The target was 2-C-methyl-D-erythritol 2,4-cyclodiphosphate synthase from Mycoplasmoides gallisepticum. Its site was a patch of helices and loops rich in aromatic side chains, and the binder was a 117-residue nanobody.

Target sequence: MNIRIGQGFDSHKLKTKKNSRVFLGGIPVRTDQQLIANSDGDVVLHALSDAVLGCGSFGDIGMYFDENDLSNKGLDSKTILNYCLKLIKKLKLEFVNIDLTIFAQDIRIDPIRFEIKSSLMKLTGCNSVNVKAKSYEEPKNEIACSCVVLMNTNK

Starting nanobody: QLQLVESGGGLVQAGGSMRLSCAASGFTNIFQFGWHRQAPGKQRELVAKIARGVPLYDDSVKGRFTISRDNTKNTVYLQMNSLKVEDTAVYYCAASVGRYRGRFDYWGQGTQVTVSS

The predicted pose of the binder on its target:
């Protein structure tokens, strides 16, 4: 059994805008907060993508995708995740589990926790996904995700 | 002198095929190659890139274009099949030598691809 661990983190600032939405794990979430980002800014998928890369010792998303490069404008977070999964698949690694924490102050995660879990199971093929939520100790106009991934070769 | 030189462009009939080549000279290591294109009046856009042997394609070219890399010749290719008039553009080869920021630091001068209707 060959075990690999990876870790990822992503965050974006928020601004108040009524009748907005943010994406978390590919799930649109209604809120009065808008991400300040050049893309869909899905912190869950980005943190997961970094964790997947970590399992392969492939660096981070920034080695492959420049957030400031206009040629990457409009590239969605699912495309980034799928690219990272293709990279890790060359090493024949399979998911054991995914454990993640969403940090949010004014966006409630509890009502959508199961939808996010199910979305990630579908996107990754991993059957062991855990979604946690935390509030900040002090008010923040920010949303963030921390993700840990365990993989093995099952050989 | 670090240099990227594209070749293989020209005029082709819609539905046809064309292969672009880009020779890289003076580089010791290239982390990723990219093909970008710029149509008149439009911004330059990514067509395809390849890192660690894994390609990524823009949705508009998936299934029609194939990027490949020959590390022994330090050359990247773009095989373009089922060409459409909207594929008409100047095609640029790009390379990243650093393993940070995902940015293409080096660019060729471009080769014109014209697809006739």
């Amino acid at each position: 059994m060959n075990i690999r661990i990876g870790q990822g983190f992503d965050s974006h600032k928020l601004k108040t805008k009524k009748n907005s939405r943010v994406f978390l794990g590919g799930i649109p979430v209604r809120t009065d907060q808008q991400l300040i980002a050049n893309s869909d800014g899905d912190v869950v998928l980005h943190a997961l993508s970094d964790a997947v890369l970590g399992c392969g010792s492939f660096g981070d998303i920034g080695m492959y995708f420049d957030e400031n490069d206009l040629s990457n404008k409009g590239l969605d977070s699912k495309t980034i995740l799928n690219y990272c999964l293709k990279l890790i698949k060359k090493l024949k690694l399979e998911f054991v589990n995914i454990d993640l924490t969403i940090f949010a102050q004014d966006i409630r995660i509890d009502p959508i926790r199961f939808e996010i879990k199910s979305s990630l199971m579908k996107l990754t093929g991993c059957n062991s996904v855990n979604v946690k939520a935390k509030s900040y100790e002090e008010p923040k106009n920010e949303i963030a995700c921390s993700c840990v991934v365990l993989m093995n070769t099952n050989k | 002198q670090l240099q990227l030189v594209e070749s293989g462009g020209g005029l082709v009939q819609a539905g046809g095929s064309m292969r672009l080549s880009c020779a890289a000279s003076g580089f010791t290591n290239i982390f990723q190659f990219g093909w970008h294109r710029q149509a008149p009046g439009k911004q330059r856009e990514l067509v395809a890139k390849i890192a660690r042997g894994v390609p990524l394609y823009d949705d508009s070219v998936k299934g029609r274009f194939t990027i490949s890399r020959d590390n022994t010749k330090n050359t990247v290719y773009l095989q373009m099949n089922s060409l459409k008039v909207e594929d008409t553009a100047v095609y640029y080869c790009a390379a990243s030598v650093g393993r940070y920021r995902g940015r293409f630091d080096y660019w060729g001068q471009g080769t014109q691809v014209t697809v006739s209707s």

All structures and outcomes came from computational prediction, and none was measured. Residues were numbered sequentially along each chain, without an antibody numbering scheme.

At the start, nanobody F31 in CDR1 lay against target M63 and Y64. CDR2 covered target F58, Y64, F65 and the helix from Y83 to K90, while CDR3 met target G62, M63 and D66. This design was the current lead when the trials began.

In trial 1, R52Y+Y100P+R101S left predicted affinity about the same. In CDR2, tyrosine 52 kept the arginine's contacts with target F58 and L87 but exchanged a hydrogen bond to target Y64 for packing. In CDR3, P100 made no lasting contact and S101 hydrogen-bonded to target D66. The replacements were dropped.

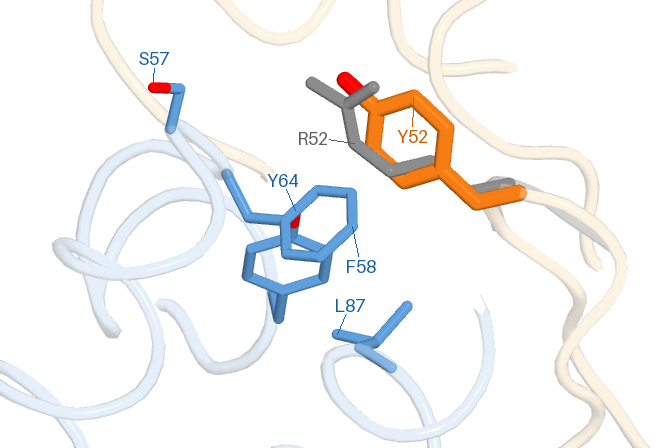
R52Y beside target S57, F58, Y64 and L87, with the old side chain gray, the new one orange and target residues blue. In every panel, a dashed line is a polar contact in that particular model; the discussion ignores those that don't recur across predictions.

Trial 2, V54L, made no appreciable difference to the modelled interface. Both CDR2 residues hydrogen-bonded through their backbone to target Y83 and rested on Y83, K86 and L87, although leucine lost the packing against K90. The extra carbon apparently offered no advantage, and valine stayed.

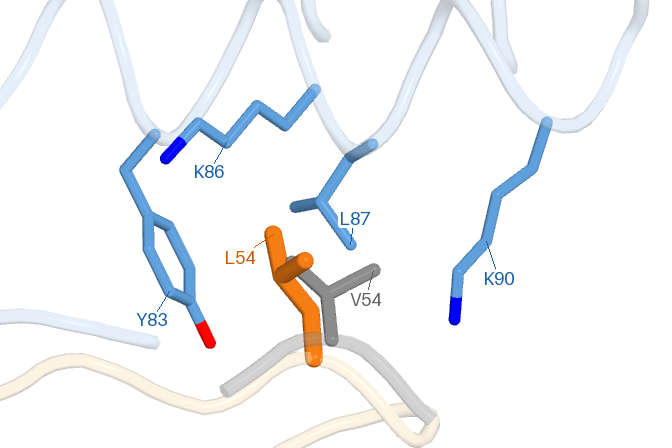
V54L with target Y83, K86, L87 and K90.

In trial 3, R52Y+L56F was predicted to strengthen binding. Y52 lay against target F58 and L87 without the arginine's hydrogen bond to Y64. F56 retained the leucine's contacts with target F65 and Y83 and also reached T79. Aromatic rings plausibly suited these largely nonpolar surfaces, though this trial alone could not divide the credit. The variant became the current lead.

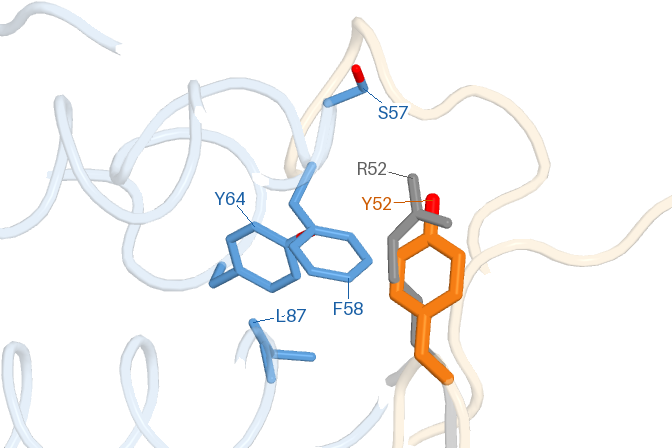
R52Y near target S57, F58, Y64 and L87.

With Y52D+S96A in trial 4, predicted affinity probably decreased. D52 still touched target F58 and gained a hydrogen bond to Y64, but lost L87. Nanobody position 96 had no persistent contact in either form. A short, charged side chain may have been a poor cover for the hydrophobic patch, and neither replacement was kept.

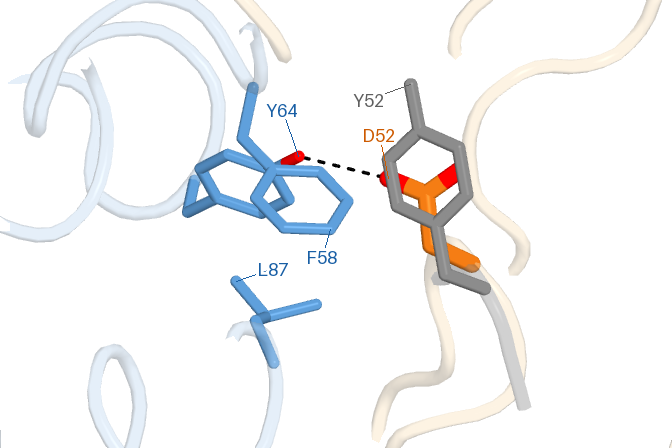
Y52D with target F58, Y64 and L87.

Trial 5 introduced K49Y+V54F+Y100L, and the modelled interface deteriorated sharply. In the current lead, K49 hydrogen-bonded to the backbone of target Y64, V54 sat on the target helix carrying Y83, and Y100 had no stable partner. The variant could not be placed reliably on the target, so no individual replacement could be blamed. It was discarded.

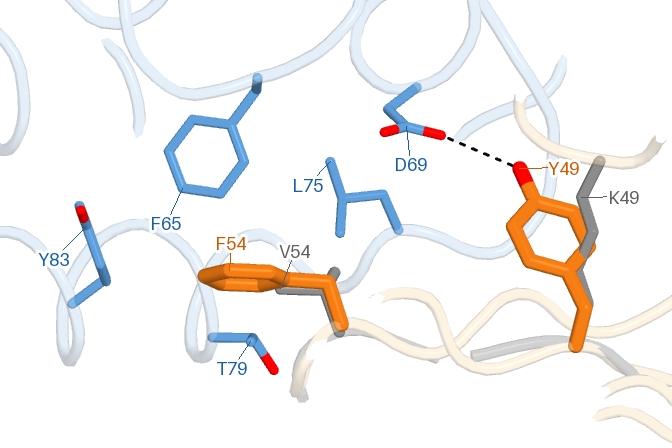
V54F and K49Y, with the old binder laid onto the new pose, near target F65, D69, L75, T79 and Y83.

G102W, in trial 6, was predicted to diminish binding. The CDR3 glycine had only brushed target G62, M63 and D66, whereas tryptophan pressed against D66. Contacts with target M63 appeared elsewhere but did not compensate. Perhaps the large ring shielded the carboxylate from water, or the loop needed the flexibility of glycine, which was retained.

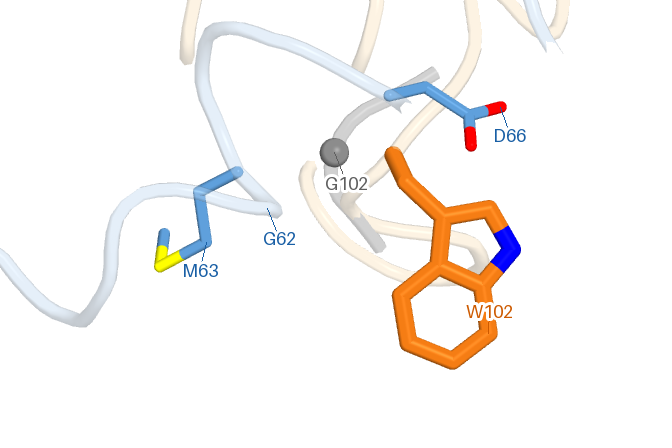
G102W with target G62, M63 and D66.

In trial 7, F31V+K49Y greatly decreased predicted affinity. The pair removed both the ring that lay on target M63 and Y64 and the lysine that bonded to the Y64 backbone. No dependable pose emerged, and the pair was rejected. Because trial 5 also contained K49Y, suspicion fell on that replacement, although neither trial isolated it.

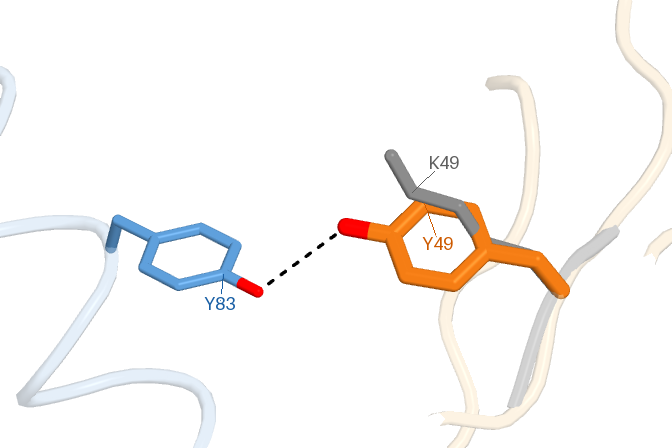
K49Y near target Y83, with the old binder laid onto the new pose.

Trial 8, Q32Y, was predicted to weaken binding severely. The CDR1 glutamine had made only glancing contact with target M63 and Y64, yet with tyrosine the nanobody's placement became uncertain. One possible explanation was a lack of room for a rigid ring. The current lead kept Q32.

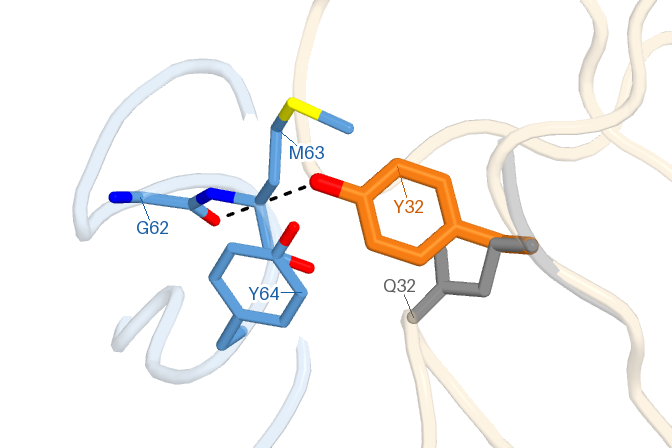
Q32Y near target G62, M63 and Y64, with the old binder laid onto the new pose.

With N29S in trial 9, the modelled interface improved slightly. Neither asparagine nor serine at this CDR1 position touched the target consistently, so the contacts did not explain the gain. S29 was carried forward.

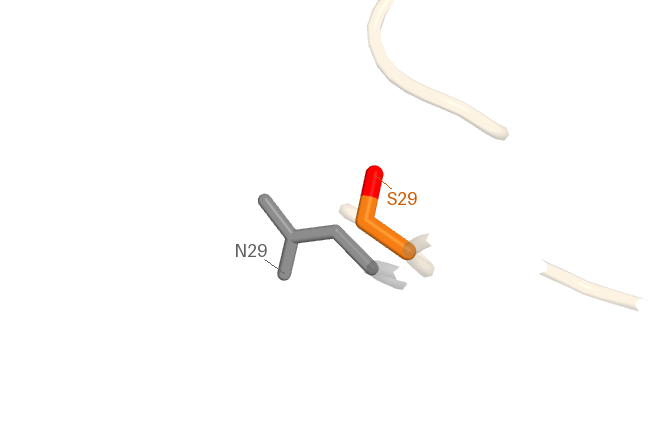
N29S, with no target residue close enough to be drawn.

Trial 10 tested A51F, and predicted affinity decreased steeply. The CDR2 alanine had touched target Y64, and phenylalanine reached F58 and L87 as well. However, nanobody Y52 lost target L87, and nanobody V54 lost its backbone hydrogen bond to target Y83. The ring seemed to win its contacts by displacing its neighbours, and it was rejected.

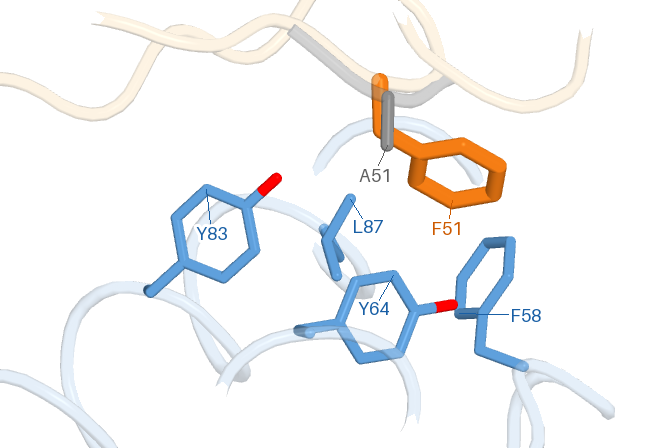
A51F among target F58, Y64, Y83 and L87.

In trial 11, the reversion F56L was predicted to weaken binding. Leucine still met target F65 and Y83 but no longer reached T79. This isolated one half of trial 3 and showed that F56 contributed in its own right, probably by covering more of that surface. Phenylalanine stayed.

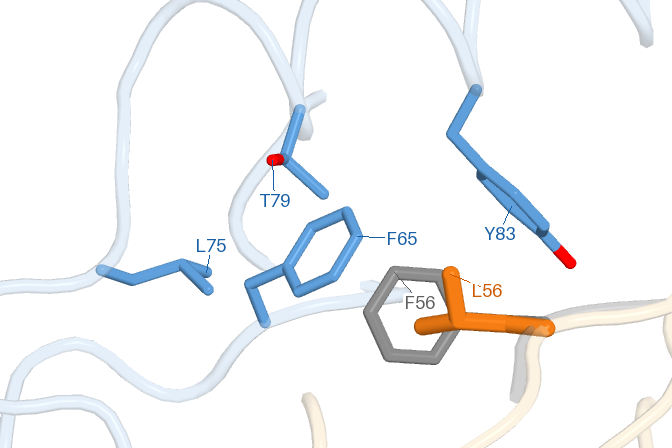
F56L with target F65, L75, T79 and Y83.

T28G+G98R, in trial 12, left predicted binding essentially unchanged. Neither position, in CDR1 and CDR3 respectively, engaged the target steadily before or after. Other nanobody residues picked up contacts with target M63 and D66 to no net benefit, and the pair was set aside.

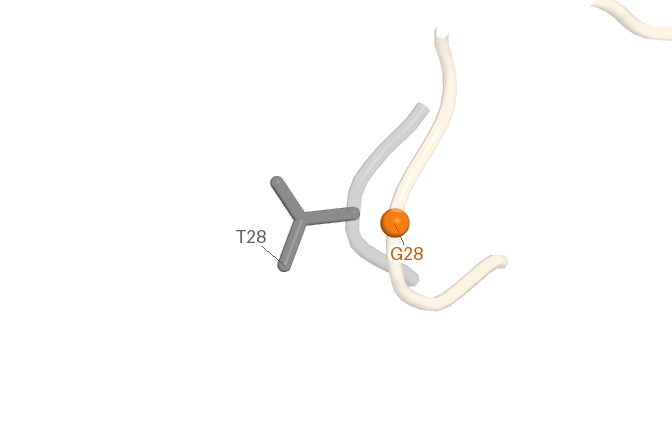
T28G, with no target residue near enough to be shown.

In trial 13, Q32M+S96Y+Y100P increased predicted affinity slightly. M32 only grazed target M63 and Y64, as glutamine had, and position 100 remained without a steady partner. Y96 in CDR3 added packing against target M63, a plausible pairing of an aromatic ring with methionine, although its share of the gain was unresolved. All three replacements entered the current lead.

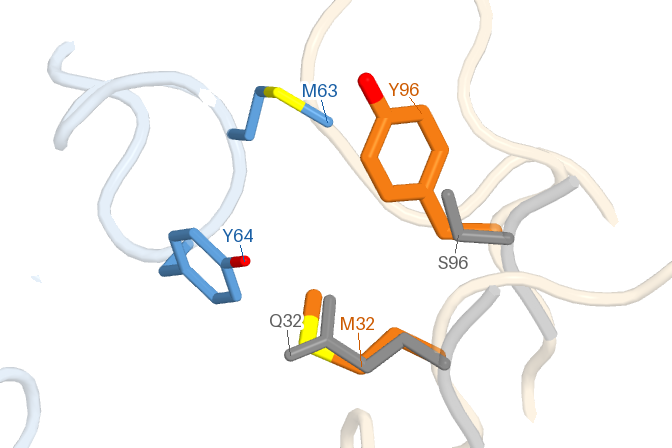
Q32M and S96Y with target M63 and Y64.

Trial 14 applied G98R alone, which was predicted to boost binding. Where glycine had made no lasting contact, arginine hydrogen-bonded to the backbone of target S57 and F58 and lay along F58 and M63. Its guanidinium group presumably suited the backbone carbonyls, and its long stem the nonpolar side chains. The same arginine had found no partner in trial 12, suggesting that it depended on the trial 13 replacements or on keeping T28. It was adopted.

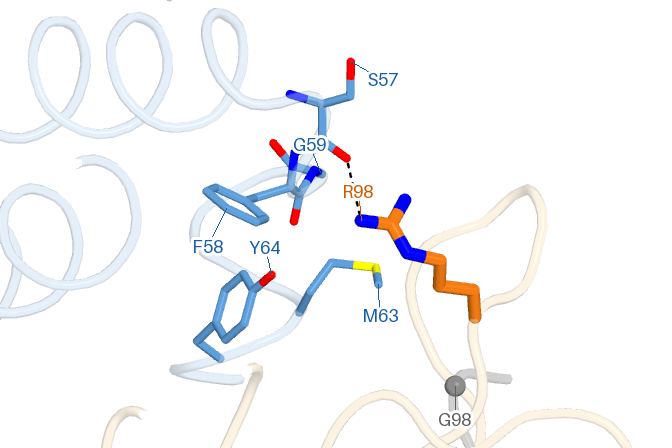
G98R with target S57, F58, G59, M63 and Y64.

After R101S+F104E+D105T in trial 15, predicted affinity held roughly steady. Nanobody positions 101 and 104 had no persistent contacts in either form. T105 removed a negative charge close to target D66, but nanobody R98 lost its hydrogen bond to the backbone of target F58. These effects may have cancelled, and the current lead was retained.

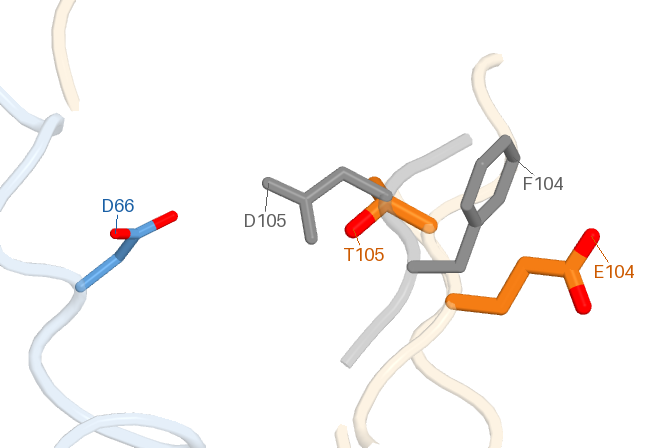
D105T and F104E with target D66.

The best design was therefore that of trial 14, carrying N29S+Q32M+R52Y+L56F+S96Y+G98R+Y100P. Its modelled interface was confidently placed and greatly improved over the start.

Final nanobody: QLQLVESGGGLVQAGGSMRLSCAASGFTSIFMFGWHRQAPGKQRELVAKIAYGVPFYDDSVKGRFTISRDNTKNTVYLQMNSLKVEDTAVYYCAAYVRRPRGRFDYWGQGTQVTVSS

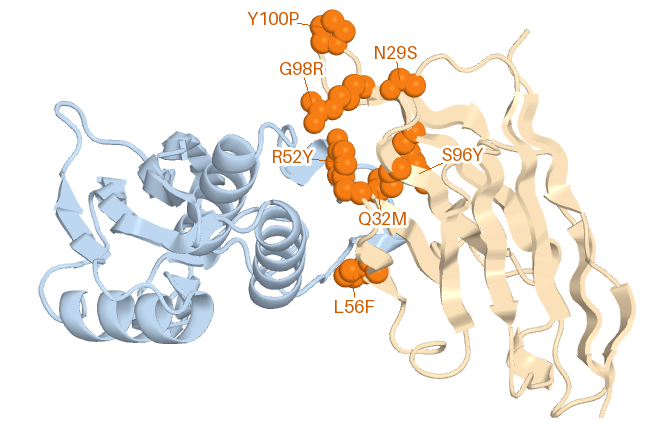
The whole final complex, with the target pale blue, the binder pale orange and side chains that differ from the start as orange spheres.

Overall, the predictions favored a largely hydrophobic CDR2, with F56 against target F65, T79 and Y83, Y52 over target F58, Y64 and L87, and valine or leucine at 54 with its backbone bonded to target Y83. Around target M63 and Y64, the preferred design kept an aromatic F31, a flexible residue at 32, a small A51 and the hydrogen-bonding K49. In CDR3, the predictions favored glycine at 102 and, given suitable neighbours, an arginine at 98 reaching the target backbone at S57 and F58. They disfavored bulky rings at nanobody positions 32, 51 and 102, and probably tyrosine at 49 and aspartate at 52. Added bulk appeared to help where it extended the interface without disturbing the contacts already in place.